# Reshaping a minibinder against a Pseudomonas DksA-domain protein

A phenylalanine on a loop, with serines, glutamates and a proline nearby, marks this site on the DksA suppressor protein of Pseudomonas, annotated as a DnaK suppressor protein DksA N-terminal domain-containing protein.

Target sequence: MTKEELLAMPAADYMNDVQLAFFRNLLLARLEELHVHYRDGKVQLESLENAADPADQAGVEEQRMFLGRSLQRDAAAIQEVKVALNDMESSYGFSVLTGEPIGLERLLVCPTAMYTVDEQNRRERHQLHLARTA

Starting 90-residue minibinder: HLNDAQFMAALVINEAVVKEKFKEKMAELDEEYKKAGKEGKKKVEQHMKDLQKAHKDLMKAYKEAKKKGRAAAKALHKANRKFYQALLAN

Predicted complex (target, then binder):
């Protein structure tokens, strides 16, 4: 099923079995990509060798820090995908704040979204306000 | 996980949103009914009945969630999905 076919479905079909299967498959593919990327980064990090030349060693340490941060981002993304997959039998596609539909177009861009665009915008404005007052 | 207090607070907000959406949609369907011909009136009446049933079921699910807390969450989510599917029907 294509993105265009999904969007052409009647609005009343929102998160029926067909649509849930679409997003489950999309999330499973994303999860596999993340696992491969994480494993590749871990292998690269474990294969780094210290160097005798101080300039070469500085490059090794930069690569170590880059890989460490990359692994952290991958681990966080993996957890987000796992949460979304776990919600397929219940609340996937509905806001955790209001219970309203998040919407197909938003979920096609961000399949792990837990808020509507409007809710996300309000949360970002609130976080910006707290940062200004800190 | 969200704690029990956060879950209970979300129930209040979610229920209020559902009540507002239901009122708005029923008013919209009333206007469609007035404009529709004979066959259109039958379609709108069926839509109203389906929406009313899904709303009633969801209100019951909220009542159970207020008593049982998070133990009722799965049933509440299923009723919520059916309500919004009925709300979005043409």
């Amino acid at each position: 099923m294509t993105k265009e076919e999904l969007l052409a479905m009647p609005a009343a079909d929102y998160m029926n079995d067909v649509q849930l299967a679409f997003f489950r498959n999309l999330l499973l593919a994303r999860l596999e990509e993340l696992h491969v990327h994480y494993r590749d980064g871990k292998v690269q990090l474990e294969s780094l060798e210290n160097a005798a030349d101080p300039a070469d060693q500085a490059g090794v340490e930069e690569q170590r820090m880059f890989l460490g941060r990359s692994l952290q981002r991958d681990a966080a993304a993996i957890q987000e995908v796992k949460v979304a997959l776990n919600d397929m039998e219940s609340s996937y596609g509905f806001s955790v704040l209001t219970g309203e539909p998040i919407g197909l177009e938003r979920l096609l861009v961000c399949p792990t979204a837990m808020y509507t665009v409007d809710e996300q915008n309000r949360r970002e404005r609130h976080q910006l306000h707290l940062a200004r007052t800190a | 996980h969200l704690n029990d207090a956060q879950f209970m607070a979300a129930l209040v907000i979610n229920e209020a949103v559902v009540k507002e959406k239901f009122k708005e949609k029923m008013a919209e369907l009333d206007e469609e009914y007035k404009k529709a011909g004979k066959e259109g009136k039958k379609k709108v009446e069926q839509h109203m009945k389906d929406l009313q049933k899904a709303h009633k079921d969801l209100m019951k699910a909220y009542k159970e969630a207020k008593k049982k807390g998070r133990a009722a969450a799965k049933a509440l989510h299923k009723a919520n999905r059916k309500f919004y599917q009925a709300l979005l029907a043409n």

At the start, binder helix 1 lies against target Thr98 and Glu100. Helix 3 covers target Ser90, Ser91, Phe94 and Gly99 to Pro101, and reaches the stretch from Ala11 to Met15. All structures and effects on binding here are computed, not measured. Substitutions always refer to the binder.

## Asn14His+His77Thr+Lys78His

Q: Tell me if Asn14His+His77Thr+Lys78His is predicted to compromise binding.

A: Yes, severely. Binder Asn14 originally rests on target Thr98 and His77 on target Ser90 and Ser91, while Lys78 grazes target Glu89. The variant cannot be placed reliably, so no single substitution can be blamed.

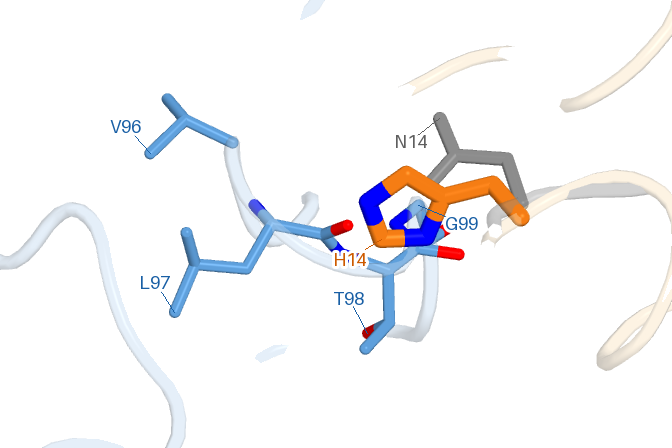
Asn14His overlaid on the earlier pose, with the old side chain gray, the new one orange and target Val96 to Gly99 blue. Only one of the repeated predictions is pictured each time, with dashes for its possible hydrogen bonds; only those that persist from model to model count as bonds in the text.

## Val17Ser+Asn80Asp+Leu88Ile

Q: Does Val17Ser+Asn80Asp+Leu88Ile weaken predicted binding?

A: Yes, greatly, and no dependable pose emerges. Serine may lose Val17's packing against target Thr98 and Glu100. Aspartate's side chain cannot donate a hydrogen bond, which may break Asn80's link to the target Gly99 backbone.

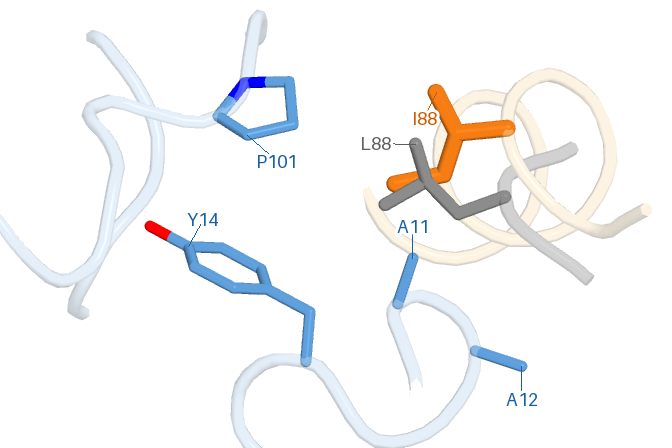
Leu88Ile beside target Ala11, Ala12, Tyr14 and Pro101.

## Asn14Asp+His77Phe+Tyr84Trp

Q: Good or bad for modelled binding: Asn14Asp+His77Phe+Tyr84Trp?

A: Bad. Packing is largely preserved, and binder Asp14, Trp84 and Arg81 gain hydrogen bonds to the backbones of target Thr98, Gly99 and Ser90, respectively. However, binder Lys21 loses its salt bridge to target Glu100, which may outweigh those gains.

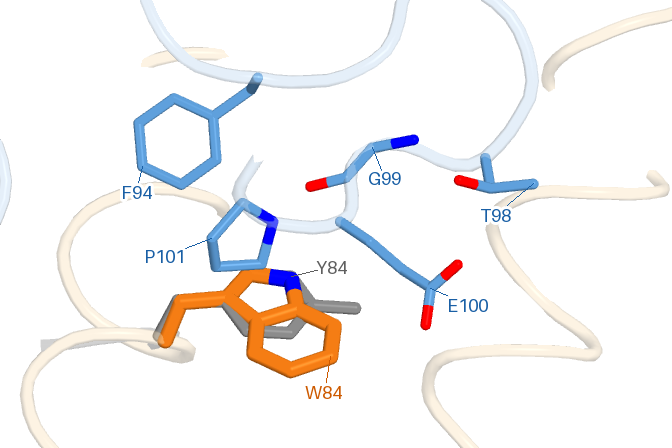
Tyr84Trp among target Phe94, Gly99, Glu100 and Pro101.

## Arg81Asn+Gln85Leu+Leu88Asn

Q: Determine whether Arg81Asn+Gln85Leu+Leu88Asn retains, exceeds or falls short of the starting design's predicted binding.

A: It falls far short, with its placement uncertain. Asparagine may be too short to replace Arg81 against target Met15 and Phe94, and too polar to replace Leu88 against target Ala11. Leucine cannot reproduce Gln85's hydrogen bond to the target Tyr14 backbone.

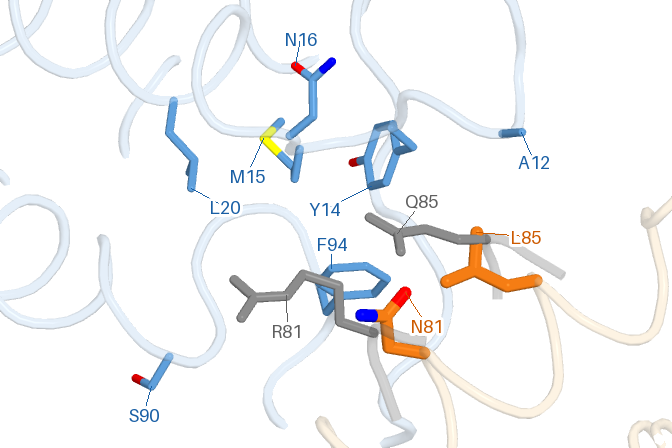
Arg81Asn+Gln85Leu near target Ala12, Tyr14, Met15 and Phe94.

## Ile13Phe+Tyr84Arg+Leu88Lys

Q: Tell me if Ile13Phe+Tyr84Arg+Leu88Lys compromises computed binding.

A: Yes, badly, leaving no trustworthy pose. Binder Tyr84 normally lies against target Phe94 and Gly99 to Pro101, and Leu88 against target Ala11. Flexible, charged replacements probably suit these partly nonpolar surfaces poorly. Binder Ile13 only brushes target Leu97 and Thr98.

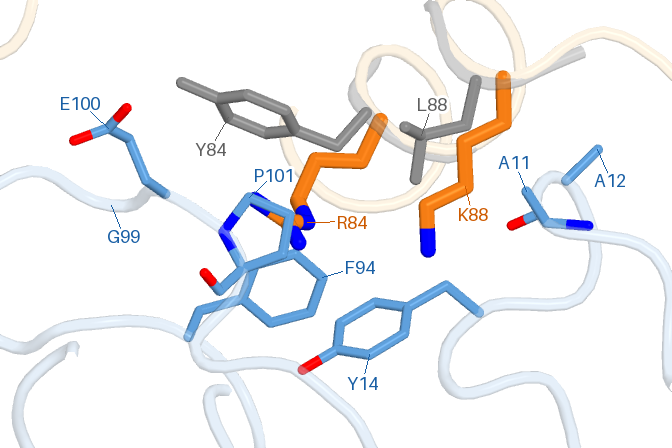
Tyr84Arg+Leu88Lys overlaid on the earlier pose, near target Ala11, Phe94 and Pro101.

## Asn14Gln+Lys21Arg+Tyr84Arg

Q: Is Asn14Gln+Lys21Arg+Tyr84Arg expected to weaken binding?

A: Yes, sharply. No reliable complex shows how binder Gln14 meets target Thr98, though Arg21 keeps the charge that pairs with target Glu100. Losing the Tyr84 ring is again a plausible cause.

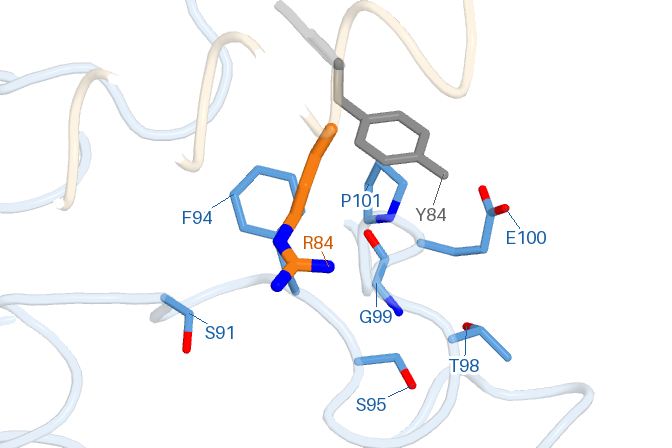
Tyr84Arg beside target Phe94, Glu100 and Pro101.

## Val17His+Tyr84Ser+Ala89Trp

Q: Good or bad for predicted binding: Val17His+Tyr84Ser+Ala89Trp?

A: Very bad, and the pose is unresolved. Serine is probably too small to span target Phe94 and Pro101 as Tyr84 does. Extra bulk at binder position 17, by target Thr98, or 89, by target Ala12, could also contribute.

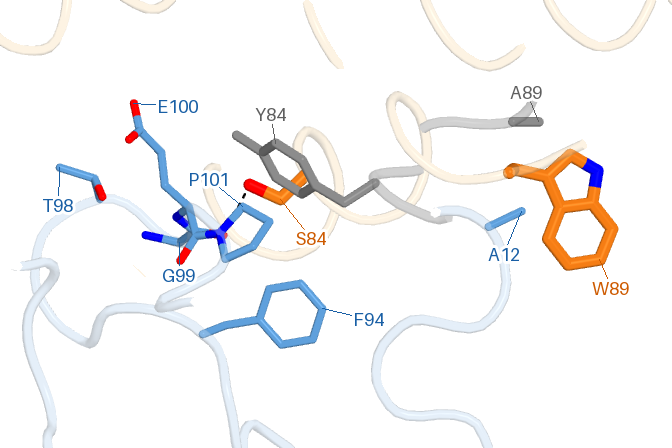
Tyr84Ser+Ala89Trp with target Ala12, Phe94 and Pro101.

## Asn14Gln+His77Tyr+Gln85Asn

Q: Determine whether Asn14Gln+His77Tyr+Gln85Asn retains, exceeds or falls short of the starting design's modelled binding.

A: It exceeds it. Where Asn14 meets only target Thr98, the longer Gln14 lies along target Leu97 to Gly99 and hydrogen-bonds to the Val96 backbone. Binder Tyr77 keeps the contact with target Ser90 and Ser91. Binder Asn85 preserves the bond to the target Tyr14 backbone and adds one to Ala12's.

Amides of suitable length seem to fit this exposed backbone, though the credit cannot be divided. All three substitutions carry forward as the best design so far.

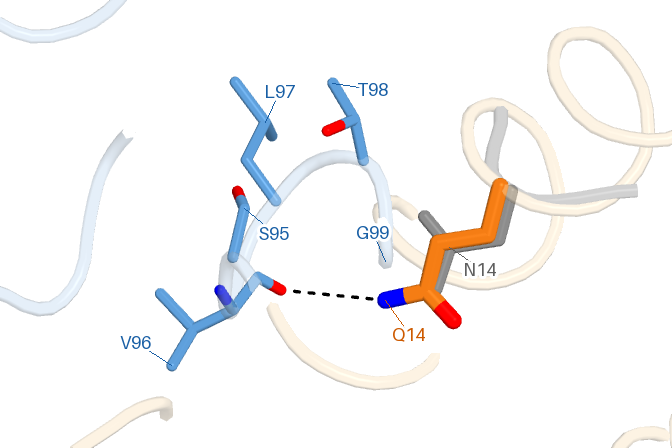
Asn14Gln alongside target Ser95 to Gly99.

## Gln14Met+Tyr84Lys+Leu88Asp

Q: Tell me if Gln14Met+Tyr84Lys+Leu88Asp is expected to compromise binding.

A: Yes, heavily, with no credible placement. Methionine lacks the amide that links Gln14 to the target Val96 backbone. Binder Lys84 and Asp88 would also bring charges to nonpolar target Phe94 and Ala11, probably an unfavorable trade.

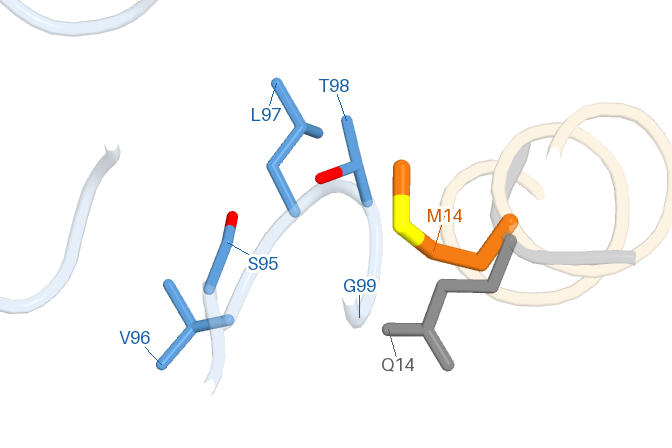
Gln14Met overlaid on the earlier pose, beside target Ser95 to Gly99.

## Ile13Thr+Gln14Lys+Tyr84Ile

Q: Does Ile13Thr+Gln14Lys+Tyr84Ile weaken computed binding?

A: Yes, by a wide margin, and the new contacts are unknown. Binder Ile13, now resting on target Leu97 and Thr98, shrinks, while Gln14 loses its amide. Isoleucine at 84 is hydrophobic but may be a poor stand-in for a flat ring.

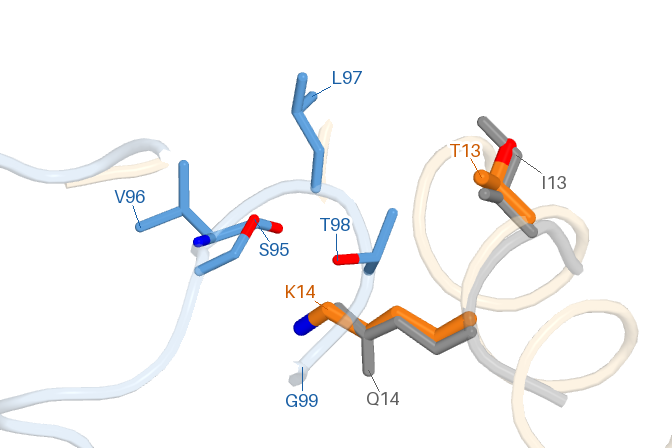
Ile13Thr+Gln14Lys near target Ser95 to Gly99.

## Ala10Asn+Ile13Arg+Tyr77Leu

Q: Good or bad for expected binding: Ala10Asn+Ile13Arg+Tyr77Leu?

A: Bad. Binder Asn10 gains a hydrogen bond to the target Val96 backbone, and Leu77 still covers target Ser90 and Ser91. But Arg13 gives up target Thr98, and the unchanged binder Asn85 parts from target Ala12 and Tyr14. Those losses may exceed the local gain.

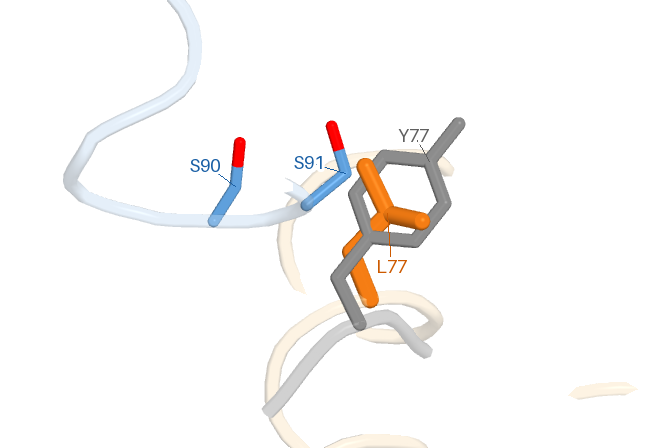
Tyr77Leu beside target Ser90 and Ser91.

## Tyr77Phe+Asn80Leu+Leu88Asp

Q: Determine whether Tyr77Phe+Asn80Leu+Leu88Asp matches, exceeds or falls short of the best design so far in predicted binding.

A: It falls short. Binder Phe77 and Leu80 reach target Phe94, and binder Lys74 gains a salt bridge to target Glu89. However, hydrogen bonds to the target Gly99 and Tyr14 backbones disappear, and Asp88 sets a charge against nonpolar target Ala11, a likely cost.

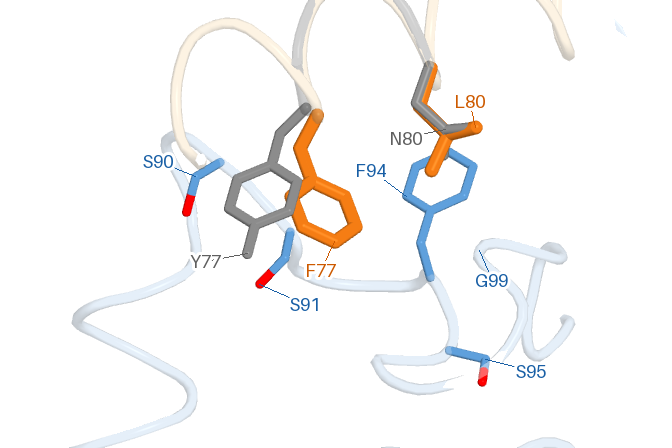
Tyr77Phe+Asn80Leu with target Ser90, Ser91, Phe94 and Gly99.

## Tyr77Phe+Arg81Leu+Tyr84Asp

Q: Tell me if Tyr77Phe+Arg81Leu+Tyr84Asp compromises modelled binding.

A: Yes, severely, and the binder sits differently. Its Phe77 moves to target Tyr14, Phe94 and Pro101, position 81 leaves target Phe94 for Ala11 and Ala12, and its Asp84 finds no lasting partner. This suggests that the original side chains help fix the pose.

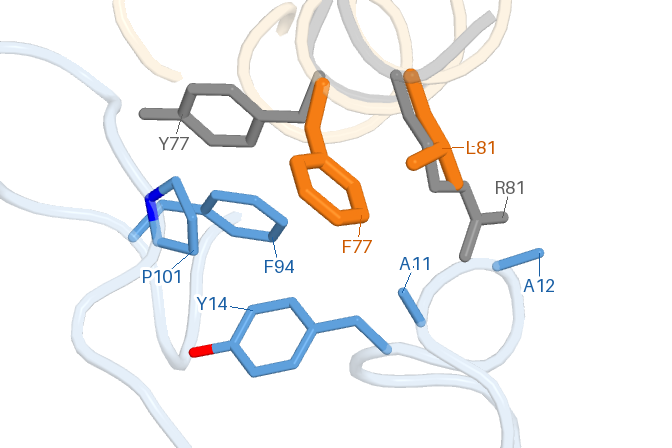
Tyr77Phe+Arg81Leu near target Ala11, Tyr14 and Phe94, with the earlier binder overlaid on the variant's pose.

## Ile13Trp+Tyr77His+Asn85Leu

Q: Does Ile13Trp+Tyr77His+Asn85Leu weaken predicted binding?

A: Yes, greatly, with no convincing pose despite binder Tyr84 remaining. Leucine cannot make Asn85's bonds to the target Ala12 and Tyr14 backbones, and Trp13 may crowd target Leu97 and Thr98. Binder His77, tolerated at the start, seems a less likely cause.

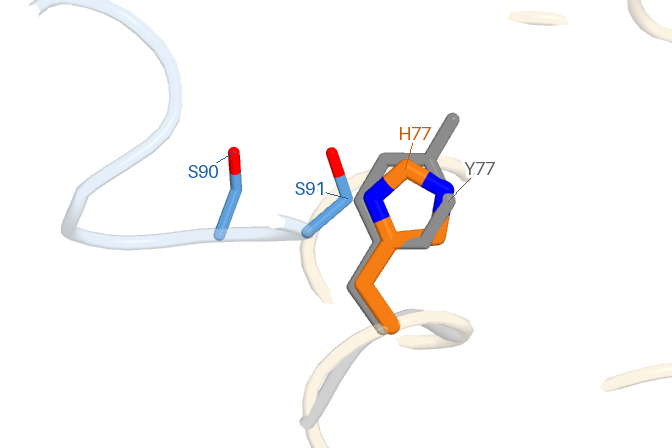
Tyr77His overlaid on the earlier pose, beside target Ser90 and Ser91.

## Ala73Ile+Asn80Ile+Leu88Phe

Q: Good or bad for computed binding: Ala73Ile+Asn80Ile+Leu88Phe?

A: Good. Binder Ile73 reaches target Ser90, where alanine makes no stable contact. Ile80 trades a hydrogen bond to target Gly99 for packing on target Phe94, and Phe88 extends from target Ala11 to Pro101. Binder Lys74 also pairs with target Glu89.

The added nonpolar contact plausibly compensates for Tyr84 leaving target Gly99 and Asn85 losing its bond to target Tyr14. All three substitutions carry forward.

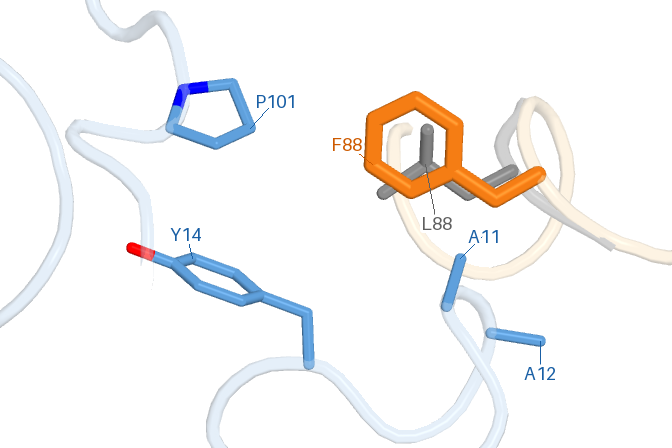
Leu88Phe among target Ala11, Ala12, Tyr14 and Pro101.

## Val12Ala+Ala27Glu+Glu39Lys

Q: Determine whether Val12Ala+Ala27Glu+Glu39Lys retains, exceeds or falls short of the predicted binding of the best design so far.

A: It roughly retains it. None of these positions engages the target steadily before or after, which probably explains the result, although binder Ile73 slips off target Ser90. The substitutions are not kept.

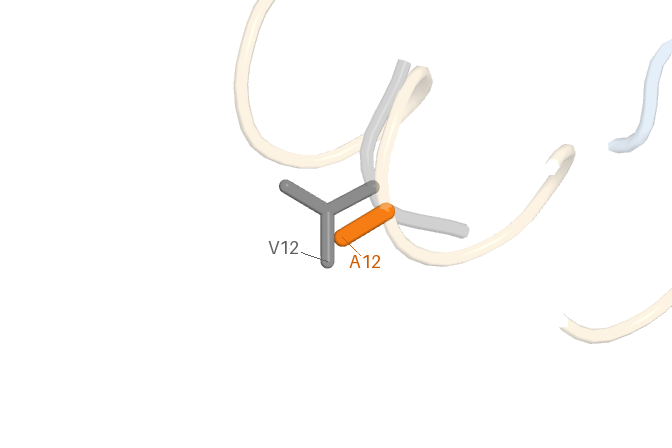
Val12Ala, with no target residue close enough to draw.

## Lys74Glu+Ile80Ala+Ala89Glu

Q: Tell me if Lys74Glu+Ile80Ala+Ala89Glu is predicted to compromise binding.

A: Yes, drastically, and the pose becomes uncertain. Reversing Lys74's charge could turn attraction to target Glu89 into repulsion, while Ala80 probably cannot reach target Phe94. The role of binder position 89, previously just skimming target Ala12, is unclear.

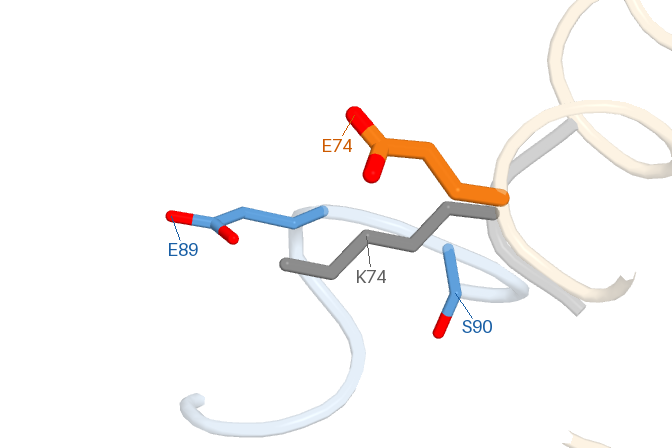
Lys74Glu overlaid on the earlier pose, near target Glu89 and Ser90.

## His1Phe+Tyr77His+Tyr84His

Q: Does His1Phe+Tyr77His+Tyr84His weaken modelled binding?

A: Yes, severely, with no reliable placement. Phenylalanine lacks the polar ring of His1, which hydrogen-bonds to target Asp87. Both binder tyrosines now touch target Phe94, and smaller, more polar histidines may cover it poorly.

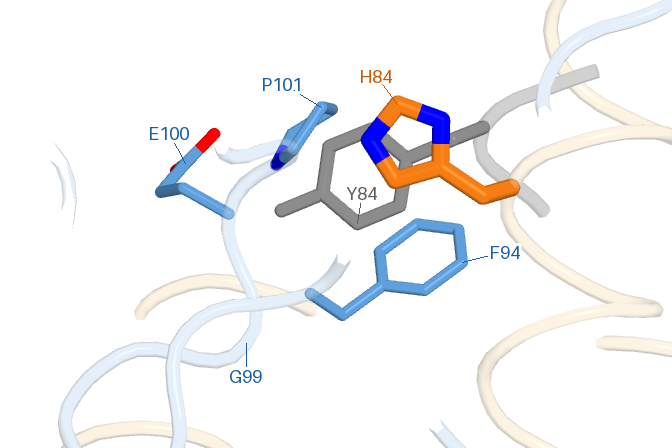
Tyr84His beside target Phe94 and Gly99 to Pro101.

## What this target wants from a binder

The best design overall carries Asn14Gln+Ala73Ile+His77Tyr+Asn80Ile+Gln85Asn+Leu88Phe. Its interface is confidently modelled, and its predicted binding is far better than the starting design's.

Final sequence: HLNDAQFMAALVIQEAVVKEKFKEKMAELDEEYKKAGKEGKKKVEQHMKDLQKAHKDLMKAYKEAKKKGRAAIKALYKAIRKFYNALFAN

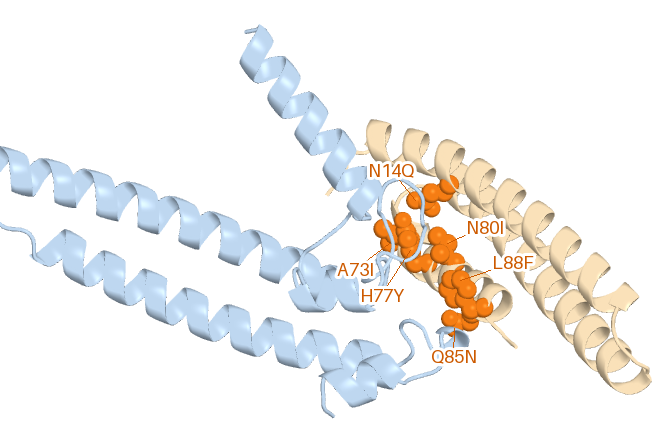
The final complex, with the target pale blue, the binder pale orange and side chains that differ from the start as orange spheres.

The predictions favor aromatic and nonpolar packing from helix 3: binder Tyr77, Ile80, Arg81 and Tyr84 around target Phe94, with binder Phe88 spanning target Ala11 and Pro101. They also favor amides that reach backbone, with binder Gln14 bonding to target Val96 and Asn85 to target Ala12. Binder Lys21 and Lys74 supply positive charges opposite target Glu100 and Glu89.

Because substitutions come in groups, each individual preference is an inference. The predictions argue most consistently against replacing binder Tyr84, since every variant that does so fares worse, even with tryptophan. They also discourage charged or polar side chains at binder position 88, leucine at 85 and a negative charge at 74.